# Reading a Minibinder Interface Against a DUF4157 Domain-Containing Protein

The target is the DUF4157 domain-containing protein from an Acidobacteriota bacterium.

Target sequence: MLRVFCRTAALCLAAVGIASPASAQPRHARSPAAAWTGANVVRVYVEDETAPPELAVPPIPSNLALVPEYRDRVISMLGASPTFRRQCARIANARHLSVSVAFGGSPGITGDPASTRIVFKPDGTIQADVRIAPLADLDELVAHEFEHILEQLDGVDLAAMARRADTGVRAIEGGERFETARAIAAGRQVAQEVRRARRRGGA

Starting binder sequence: MSKLKKKAKDFPDYDEKLSYDQNLYIYLVRSGNLKDIFEDLDADDIEELKKFYEKYRDNLPDSLVEFFDRRFKK

In silico complex, binder last:
């Protein structure tokens, strides 16, 4: 469990100098609750009558690009974790967001297994680049990093929060990176939900 | 050097900045021919893969876990 150091890697690398497009319009407000799939949900529900109370596993968000090696695990996480499904629904509904998840090429001196870089582009779009080391604990780390993306969609000012006591936000590396109690908790909860589902399914 | 280690190190995507275990993972998932790899390995290499699997099982893709389970569960 490198969960503590995940937060280090989850430093919103992103938020910092690379968000220099600080024209930065964390435009999370554009489609805050776009659950427009109601009609599609109804249609799917009606057309798939085999088990109405059971929910279909949602697809990988169309704005989420994964290296092929991580795809099966993300699908498994969507099936196993209600928390992860909620994270992915938020990502899918953010029309101005694009997310990529790839191998972490450089964990740095601290050996950080994961990081997220978020760039706010001048045209108002957001690119989030998640890096996770091969063989790392994806169940925890993907969810941890995705929560940092949600923080930015929510307009959280990590620097301001890190300056205040008891906000759950710590500045790291002289303020270039941040770790949050929110992301740590989300990663741990998803990992626990997946472990629980794995025990039930024997998989 | 074992046959498995040579195969992993000769794999075009081998990355000197990663650990051997991380490179072995990349080899196994990207080579596209796990069955042929297994058929070409000797007992010492198979034991190395068993230890690798025991160490990392929870972090491997389901398809790789299923492949190893079929080979190692006897």
């Amino acid at each position: 469990m490198l969960r503590v150091f995940c937060r280090t890697a989850a430093l919103c690398l992103a938020a910092v100098g690379i968000a220099s497009p600080a024209s930065a319009q964390p435009r999370h407000a554009r489609s805050p609750a776009a659950a427009w799939t109601g009609a599609n949900v109804v249609r799917v529900y009606v057309e798939d009558e085999t088990a109405p109370p059971e929910l279909a596993v949602p697809p990988i968000p169309s704005n989420l690009a994964l290296v092929p090696e991580y795809r099966d695990r993300v699908i498994s996480m969507l099936g196993a974790s209600p928390t992860f499904r909620r994270q992915c629904a938020r990502i899918a509904n953010a029309r101005h967001l694009s997310v990529s998840v790839a191998f972490g090429g450089s964990p740095g001196i601290t050996g950080d297994p994961a990081s997220t870089r978020i760039v706010f582009k001048p045209d108002g779009t957001i690119q989030a680049d998640v890096r996770i080391a091969p063989l790392a604990d994806l169940d925890e780390l993907v969810a941890h990093e995705f929560e940092h993306i949600l923080e930015q969609l929510d307009g959280v000012d990590l620097a301001a929060m890190a300056r205040r006591a008891d906000t759950g936000v710590r500045a790291i590396e002289g303020g270039e990176r941040f770790e949050t109690a929110r992301a740590i908790a989300a990663g741990r909860q998803v990992a626990q939900e997946v472990r629980r589902a794995r025990r039930r399914g024997g998989a | 050097m074992s046959k498995l280690k040579k195969k992993a190190k000769d794999f075009p995507d081998y990355d000197e900045k990663l650990s051997y275990d991380q490179n072995l993972y990349i080899y196994l998932v990207r080579s596209g021919n796990l069955k042929d790899i297994f058929e070409d390995l000797d007992a010492d290499d198979i034991e190395e893969l068993k230890k690798f699997y025991e160490k990392y099982r929870d972090n491997l893709p389901d398809s790789l876990v299923e492949f190893f389970d079929r080979r190692f569960k006897k």

The structures and the changes in binding described here were all computed by a structure prediction model; nothing was measured in the lab.

## 1. p.Arg30Ala and p.Leu60Ala

The variant carrying p.Arg30Ala and p.Leu60Ala was predicted to bind the target far worse than the starting design, which stayed the current lead. In that lead, the binder's Arg30, on helix 2, lay against the target's Glu69 and Phe103 and formed a salt bridge with Glu69. Leu60, in the loop after helix 4, made a hydrogen bond through its backbone to the target's Arg73. With both alanines in place, the model could not settle on a binding pose. Alanine carries no charge, so losing the salt bridge probably contributed, but the two substitutions were not separated.

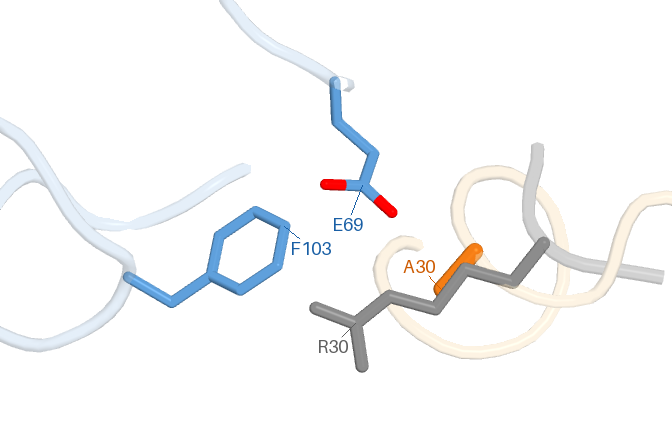
Close-up of p.Arg30Ala beside the target's Glu69 and Phe103, with the old side chain in gray, the new one in orange and the target's residues in blue. The close-ups each come from a single predicted structure, whose polar contacts are dashed; the text goes by what most predictions agree on, which may be fewer bonds.

## 2. p.Val29Pro and p.Lys73Gly

Given p.Val29Pro and p.Lys73Gly, the model expected binding that was essentially unaltered, and the current lead was kept. Val29, on helix 2, had packed against the target's Glu69; Pro29 made only slight contact there. Lys73, near the binder's C-terminus, had no steady contact before or after. Elsewhere, the binder's Tyr25 gained contact with the target's Glu69 and Tyr70, while Arg30 lost its contact with Phe103 and Asn59 lost Ala136. These gains and losses may have roughly cancelled.

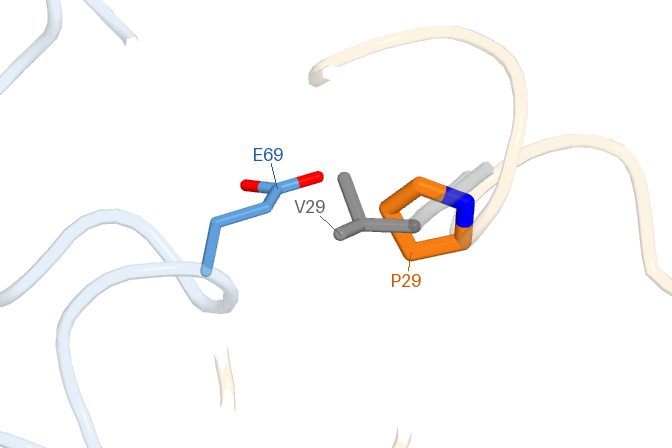
Close-up of p.Val29Pro beside the target's Glu69.

## 3. p.Ile26Thr, p.Phe52Tyr and p.Ser63Thr

The predicted affinity of the variant with p.Ile26Thr, p.Phe52Tyr and p.Ser63Thr, set against the current lead, came out behind, so the lead did not change. Thr26, on helix 2, still touched the target's Phe103, as Ile26 had. On helix 4, Phe52 had packed against the target's Leu135, and Tyr52 kept only a trace of that contact. Residue 63 touched nothing steadily in either form. The binder's Leu18 gained Gly105, but Asn59 lost Ala136 and the backbone hydrogen bond from Leu60 to Arg73 disappeared. One plausible reason is that the added hydroxyls at 26 and 52 suited greasy Phe103 and Leu135 less well.

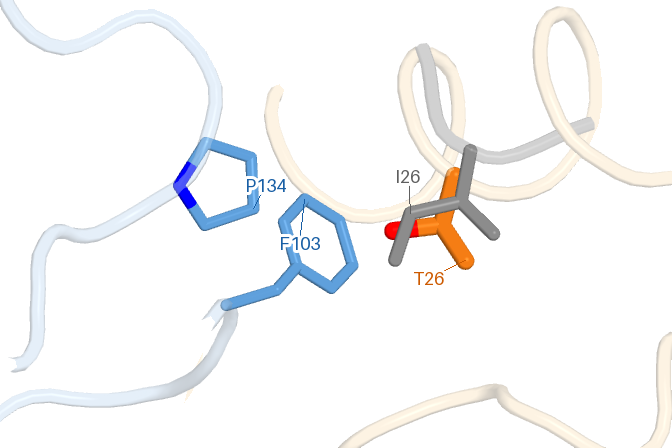
Close-up of p.Ile26Thr near the target's Phe103 and Pro134.

## 4. p.Lys17His, p.Gln22Gly and p.Asn59Ser

I'd call the combination of p.Lys17His, p.Gln22Gly and p.Asn59Ser a heavy loser for binding the target, as far as the model can tell; the current lead stood. Gln22, on helix 2, had used its side chain to hydrogen-bond to the backbone of the target's Pro134, and also packed on that residue. Asn59, in the loop after helix 4, did something similar with the backbone of Leu135, while touching Leu135 and Ala136. Lys17 had no steady contact. No reliable pose emerged for the variant. Glycine has no side chain with which to replace glutamine's hydrogen bond, which may explain part of the loss.

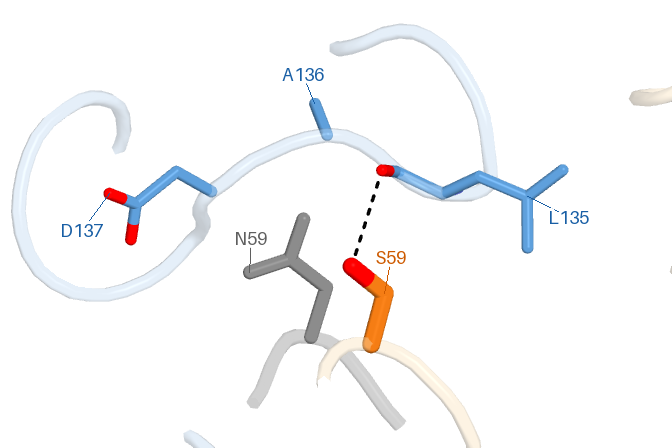
Close-up of p.Asn59Ser near the target's Leu135, Ala136 and Asp137.

## 5. p.Arg30Glu, p.Asp58Leu and p.Leu60Ile

Curator note: with p.Arg30Glu, p.Asp58Leu and p.Leu60Ile in place, the binder plausibly bound the target much worse, by the model's estimate, and the current lead remained. This time the model placed the binder differently. Glu30 no longer met the target's Glu69 and Phe103, and only grazed Pro107 and Gly108. Asp58 and Leu60 had each made a backbone hydrogen bond to the target's Arg73; Leu58 now brushed Phe103 and Arg131, and Ile60 had no steady contact. A likely factor is charge: a glutamate at position 30 would repel Glu69 where arginine had attracted it.

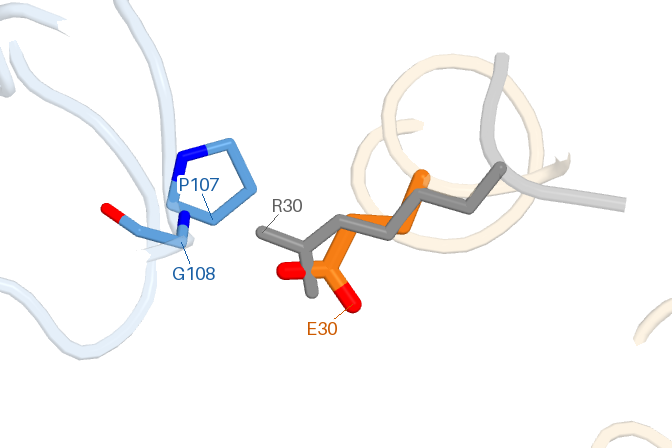
Close-up of p.Arg30Glu in the new pose, with the old binder laid onto it, near the target's Pro107 and Gly108.

## 6. p.Asp21Leu, p.Ile26Val and p.Leu60Phe

The variant with p.Asp21Leu, p.Ile26Val and p.Leu60Phe was predicted to bind the target far worse, and was not carried forward. In the current lead, Asp21, on helix 2, made only marginal contact with the target's Leu135. Ile26 packed on Phe103, and Leu60 supplied its backbone hydrogen bond to Arg73. The variant had no dependable pose from which to read new contacts. Valine is only slightly smaller than isoleucine, and the bond at 60 did not come from a side chain, so the contacts do not explain so large a drop.

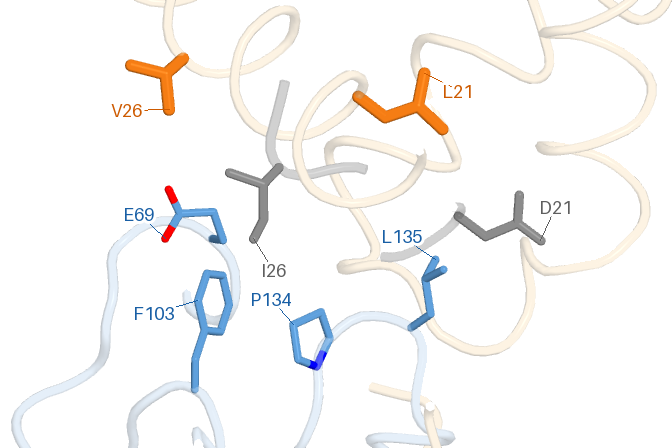
Close-up of p.Ile26Val and p.Asp21Leu, laid onto the earlier design's pose, near the target's Glu69, Phe103, Pro134 and Leu135.

## 7. p.Phe52Asn and p.Leu60Ala

Given p.Phe52Asn and p.Leu60Ala, the model expected binding that was greatly diminished; the current lead held. Phe52, on helix 4, had packed against the target's Leu135, and Leu60 had bonded to Arg73 through its backbone. The prediction gave no trustworthy pose for the pair. Asparagine is smaller and more polar than phenylalanine, so it probably made a poorer partner for Leu135. The substitution at 60 may also have mattered.

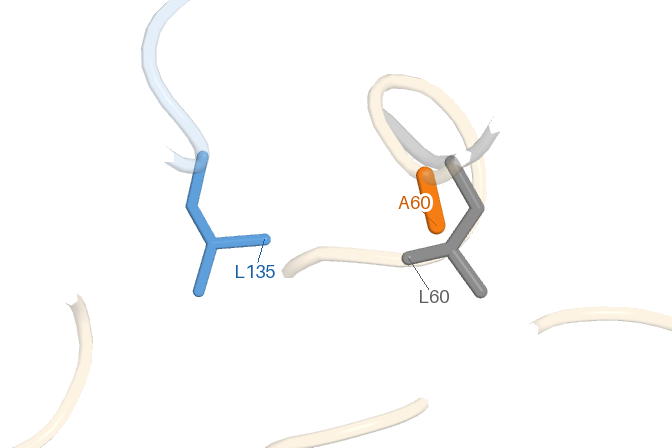
Close-up of p.Leu60Ala near the target's Leu135.

## 8. p.Gln22Met, p.Arg30Val and p.Asn59Ser

The predicted affinity of the variant with p.Gln22Met, p.Arg30Val and p.Asn59Ser, set against the current lead, came out far behind, and the lead was retained. Three established contacts were altered together: Gln22's side-chain hydrogen bond to the backbone of the target's Pro134, Arg30's salt bridge with Glu69, and Asn59's side-chain hydrogen bond to the backbone of Leu135. The model lost confidence in where the binder sat. Neither methionine nor valine can replace the polar or charged interaction it displaced, a probable reason for the loss, though the shares cannot be divided.

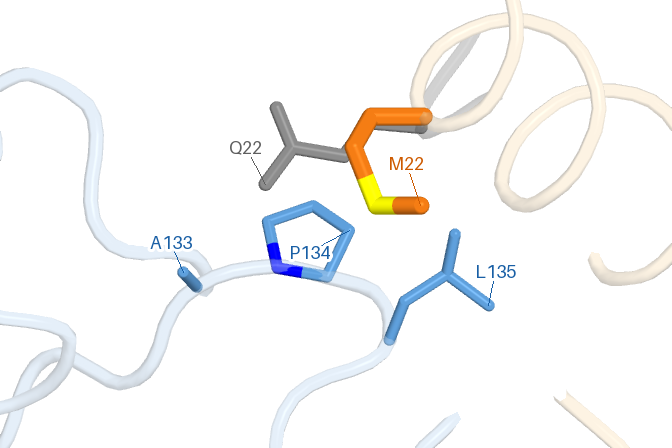
Close-up of p.Gln22Met, laid onto the earlier design's pose, near the target's Ala133, Pro134 and Leu135.

## 9. p.Leu18Phe and p.Tyr25Phe

I'd call p.Leu18Phe with p.Tyr25Phe a winner for binding the target, on the model's prediction, and this variant became the current lead. Leu18, in the loop before helix 2, had only skimmed the target's Gly104 and Pro134. Phe18 packed on both and also reached Phe103. On helix 2, Phe25 kept the contacts Tyr25 had made with Phe103, Pro134 and Leu135. The larger aromatic surface at 18 is the more visible change and may account for the gain, but the two substitutions were never tested apart.

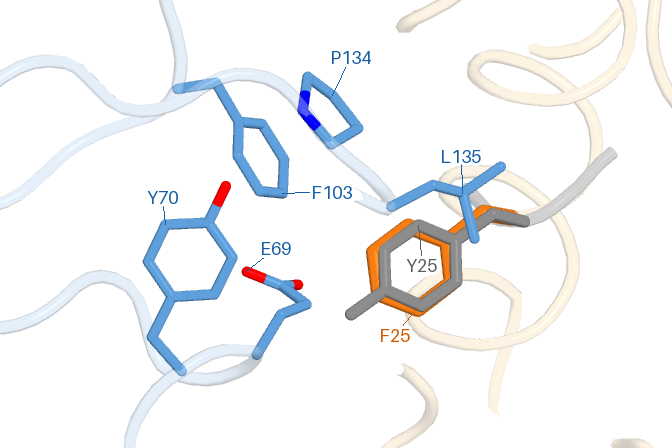
Close-up of p.Tyr25Phe near the target's Glu69, Tyr70, Phe103, Pro134 and Leu135.

## 10. p.Lys17Ser, p.Ser19Thr and p.Tyr56His

Curator note: with p.Lys17Ser, p.Ser19Thr and p.Tyr56His in place, the binder plausibly bound the target much worse, according to the model, and the current lead was unchanged. Of the three residues, only Tyr56, on helix 4, had a steady contact, packing on the target's Leu135. Lys17 and Ser19 sat in the loop before helix 2 without one. The variant's pose could not be trusted. Histidine is more polar than tyrosine, which may have suited Leu135 less, but the contacts alone do not account for the size of the loss.

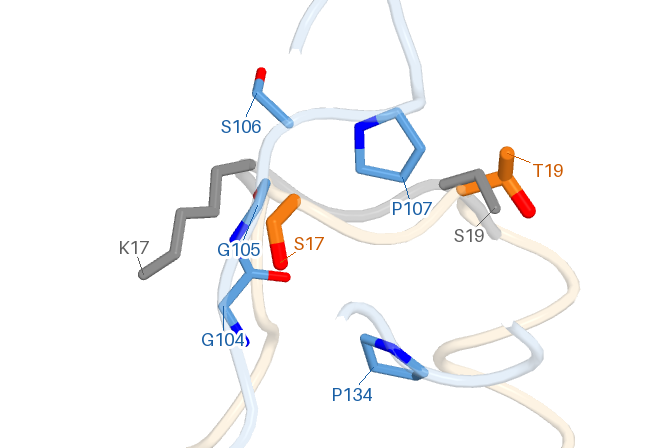
Close-up of p.Lys17Ser and p.Ser19Thr, laid onto the earlier design's pose, near the target's Gly104, Gly105, Ser106, Pro107 and Pro134.

## 11. p.Phe18Tyr, p.Asp21Tyr and p.Arg30Leu

The variant with p.Phe18Tyr, p.Asp21Tyr and p.Arg30Leu was predicted to bind the target far worse, leaving the current lead in place. Phe18 had packed on the target's Phe103, Gly104 and Pro134; Asp21 had barely met Leu135; Arg30 had held its salt bridge with Glu69. No firm pose was found afterward. Leucine can offer greasy contact but no positive charge for Glu69, the likeliest contributor here, although the other two substitutions cannot be excluded.

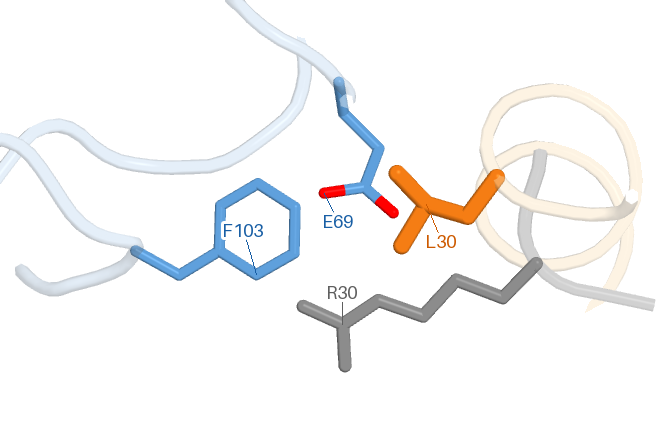
Close-up of p.Arg30Leu, laid onto the earlier design's pose, near the target's Glu69 and Phe103.

## 12. p.Phe18Tyr, p.Asp58Glu and p.Asp62Glu

Given p.Phe18Tyr, p.Asp58Glu and p.Asp62Glu, the model expected binding that was severely diminished, and the current lead carried on. Phe18 had packed on the target's Phe103, Gly104 and Pro134, Asp58 had made a backbone hydrogen bond to Arg73, and Asp62, on helix 5, had touched nothing steadily. The model offered no convincing pose for the variant. All three replacements look conservative: tyrosine remains aromatic and glutamate remains acidic. The contacts therefore leave this large loss unexplained.

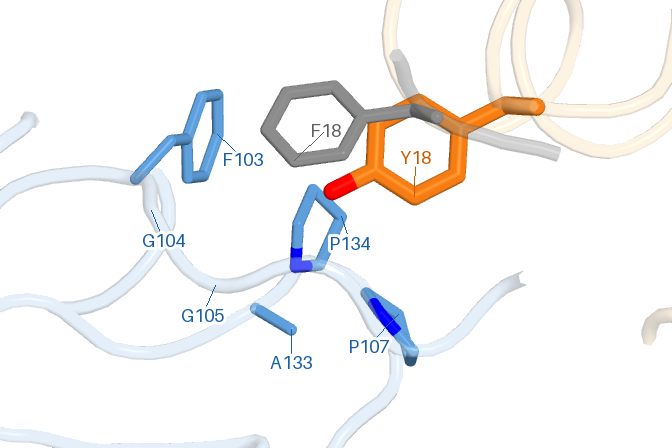
Close-up of p.Phe18Tyr, laid onto the earlier design's pose, near the target's Phe103, Gly104, Gly105, Pro107, Ala133 and Pro134.

## 13. p.Ala8Val, p.Val29Ser and p.Tyr56Asn

The predicted affinity of the variant with p.Ala8Val, p.Val29Ser and p.Tyr56Asn, set against the current lead, came out ahead, so this variant took over as the lead. Ser29 still packed on the target's Glu69, as Val29 had, and Asn56 still packed on Leu135, as Tyr56 had. Residue 8, on helix 1, had no steady contact in either form. Serine's polarity may suit acidic Glu69 better than valine's greasy surface, but the contacts barely changed and do not show which substitution helped.

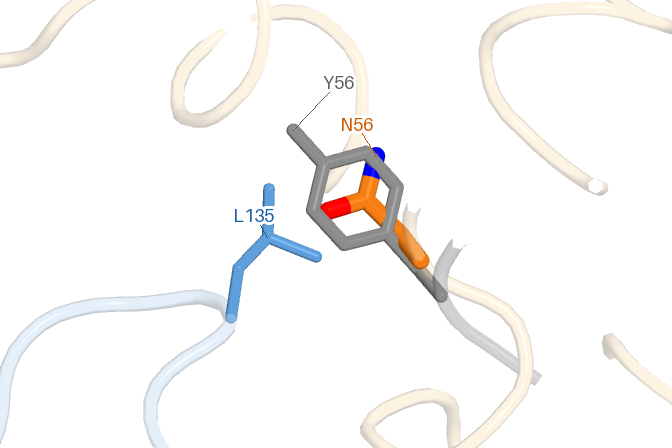
Close-up of p.Tyr56Asn near the target's Leu135.

## 14. p.Lys17Ser and p.Ser29Ala

I'd call p.Lys17Ser with p.Ser29Ala a severe loser for binding the target, in the model's view, and the current lead was kept. In that lead, Lys17 lightly touched the target's Pro107, and Ser29 packed on Glu69. The variant yielded no pose worth interpreting. Alanine lacks serine's hydroxyl, so it may have met Glu69 less favorably, but two such modest contacts do not readily explain so large a fall.

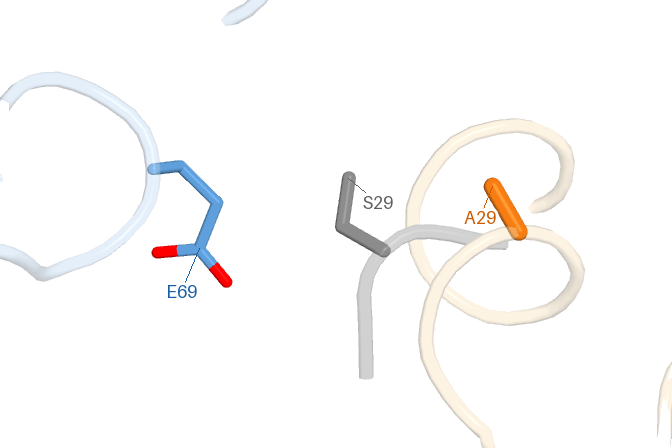
Close-up of p.Ser29Ala, laid onto the earlier design's pose, near the target's Glu69.

## 15. p.Lys17Ser, p.Ser19Thr and p.Ser29Ala

Curator note: with p.Lys17Ser, p.Ser19Thr and p.Ser29Ala in place, the binder plausibly bound the target much worse, again by prediction, and the current lead survived. This was the previous pair plus a substitution at Ser19, which had no steady contact with the target. Once more the pose was unresolved. Adding threonine at 19 did not rescue the pair, and the contacts still do not say whether position 17 or 29 mattered more.

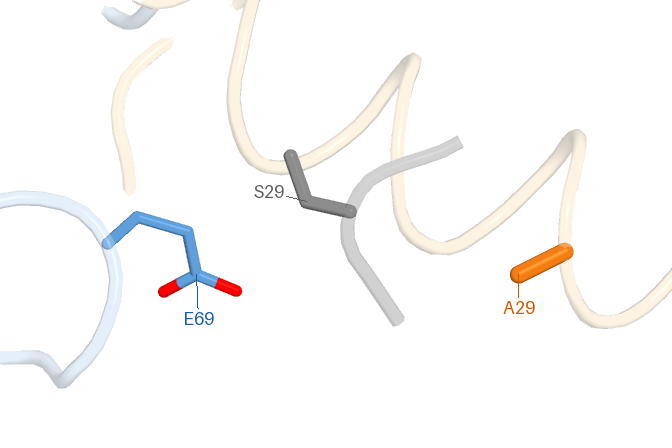
Close-up of p.Ser29Ala from the triple variant, laid onto the earlier design's pose, near the target's Glu69.

## 16. p.Lys17Ala, p.Phe18Leu and p.Asn56Lys

The variant with p.Lys17Ala, p.Phe18Leu and p.Asn56Lys was predicted to bind the target worse, and the current lead was not replaced. Ala17 kept the faint touch on the target's Pro107, and Lys56 still packed on Leu135. Leu18, however, held only Pro134, where Phe18 had also covered Phe103 and Gly104. The binder's Ile26 lost its contact with Pro134 too. The smaller, non-aromatic side chain at 18 is a reasonable explanation, though not an isolated one.

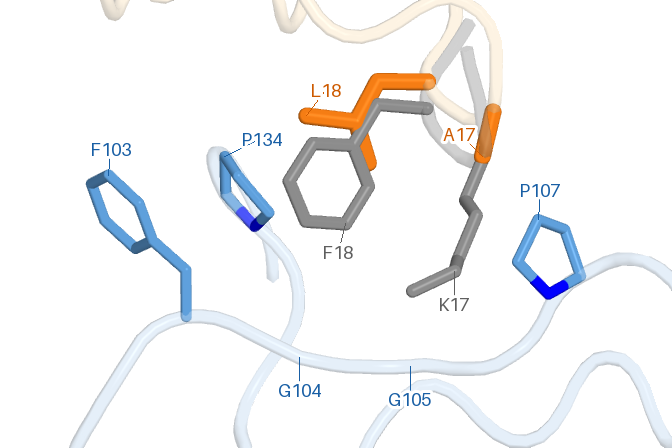
Close-up of p.Phe18Leu and p.Lys17Ala near the target's Phe103, Gly104, Gly105, Pro107 and Pro134.

## 17. p.Asp21Pro, p.Arg30Asp and p.Leu60Asn

Given p.Asp21Pro, p.Arg30Asp and p.Leu60Asn, the model expected binding that was drastically diminished, and the current lead stayed. Asp21 had only a slight contact with the target's Leu135, Arg30 had its salt bridge with Glu69, and Leu60 its backbone hydrogen bond to Arg73. The model reached no confident placement. An aspartate at 30 would set negative charge against negative charge, a probable contributor alongside the two other substitutions.

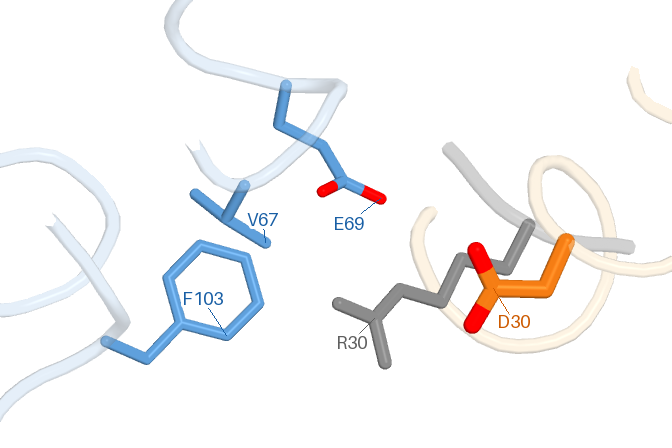
Close-up of p.Arg30Asp, laid onto the earlier design's pose, near the target's Val67, Glu69 and Phe103.

## The best design and what this target wants

The best design overall was the variant from trial 13, which combined p.Ala8Val, p.Leu18Phe, p.Tyr25Phe, p.Val29Ser and p.Tyr56Asn. It was predicted to bind far better than the starting design.

Best binder sequence: MSKLKKKVKDFPDYDEKFSYDQNLFIYLSRSGNLKDIFEDLDADDIEELKKFYEKNRDNLPDSLVEFFDRRFKK

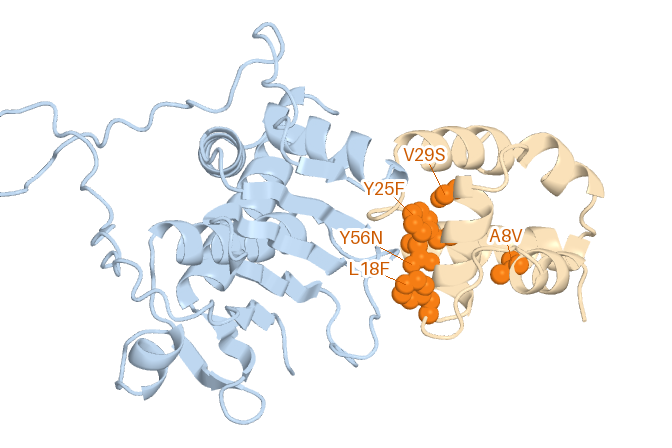
The whole complex, with the target in pale blue, the binder in pale orange, and the side chains that differ from the starting design shown as orange spheres.

The predictions favor a positive charge at binder position 30, facing the target's Glu69. Alanine, valine, leucine, glutamate and aspartate all fell far behind there, though always alongside other substitutions. Next to it, they favor greasy, preferably aromatic surface against Phe103, Pro134 and Leu135: phenylalanine at 18, 25 and 52, and isoleucine at 26. Leucine or tyrosine at 18 appeared only in losing variants once phenylalanine was there.

They also favor keeping side chains that can hydrogen-bond to the target's backbone, Gln22 at Pro134 and Asn59 at Leu135. The loop at 58 and 60 reaches Arg73 through its own backbone, and every variant that altered it lost heavily, so it is best left alone even though the cause was never isolated.

Position 29 tolerated proline and did well as serine, but alanine appeared only in heavy losses, both times with serine at 17. At 56, asparagine was part of a gain, while histidine and lysine were part of losses. Above all, the predictions advise against removing or reversing the charge at 30, and against trading away the polar side chains at 22 and 59.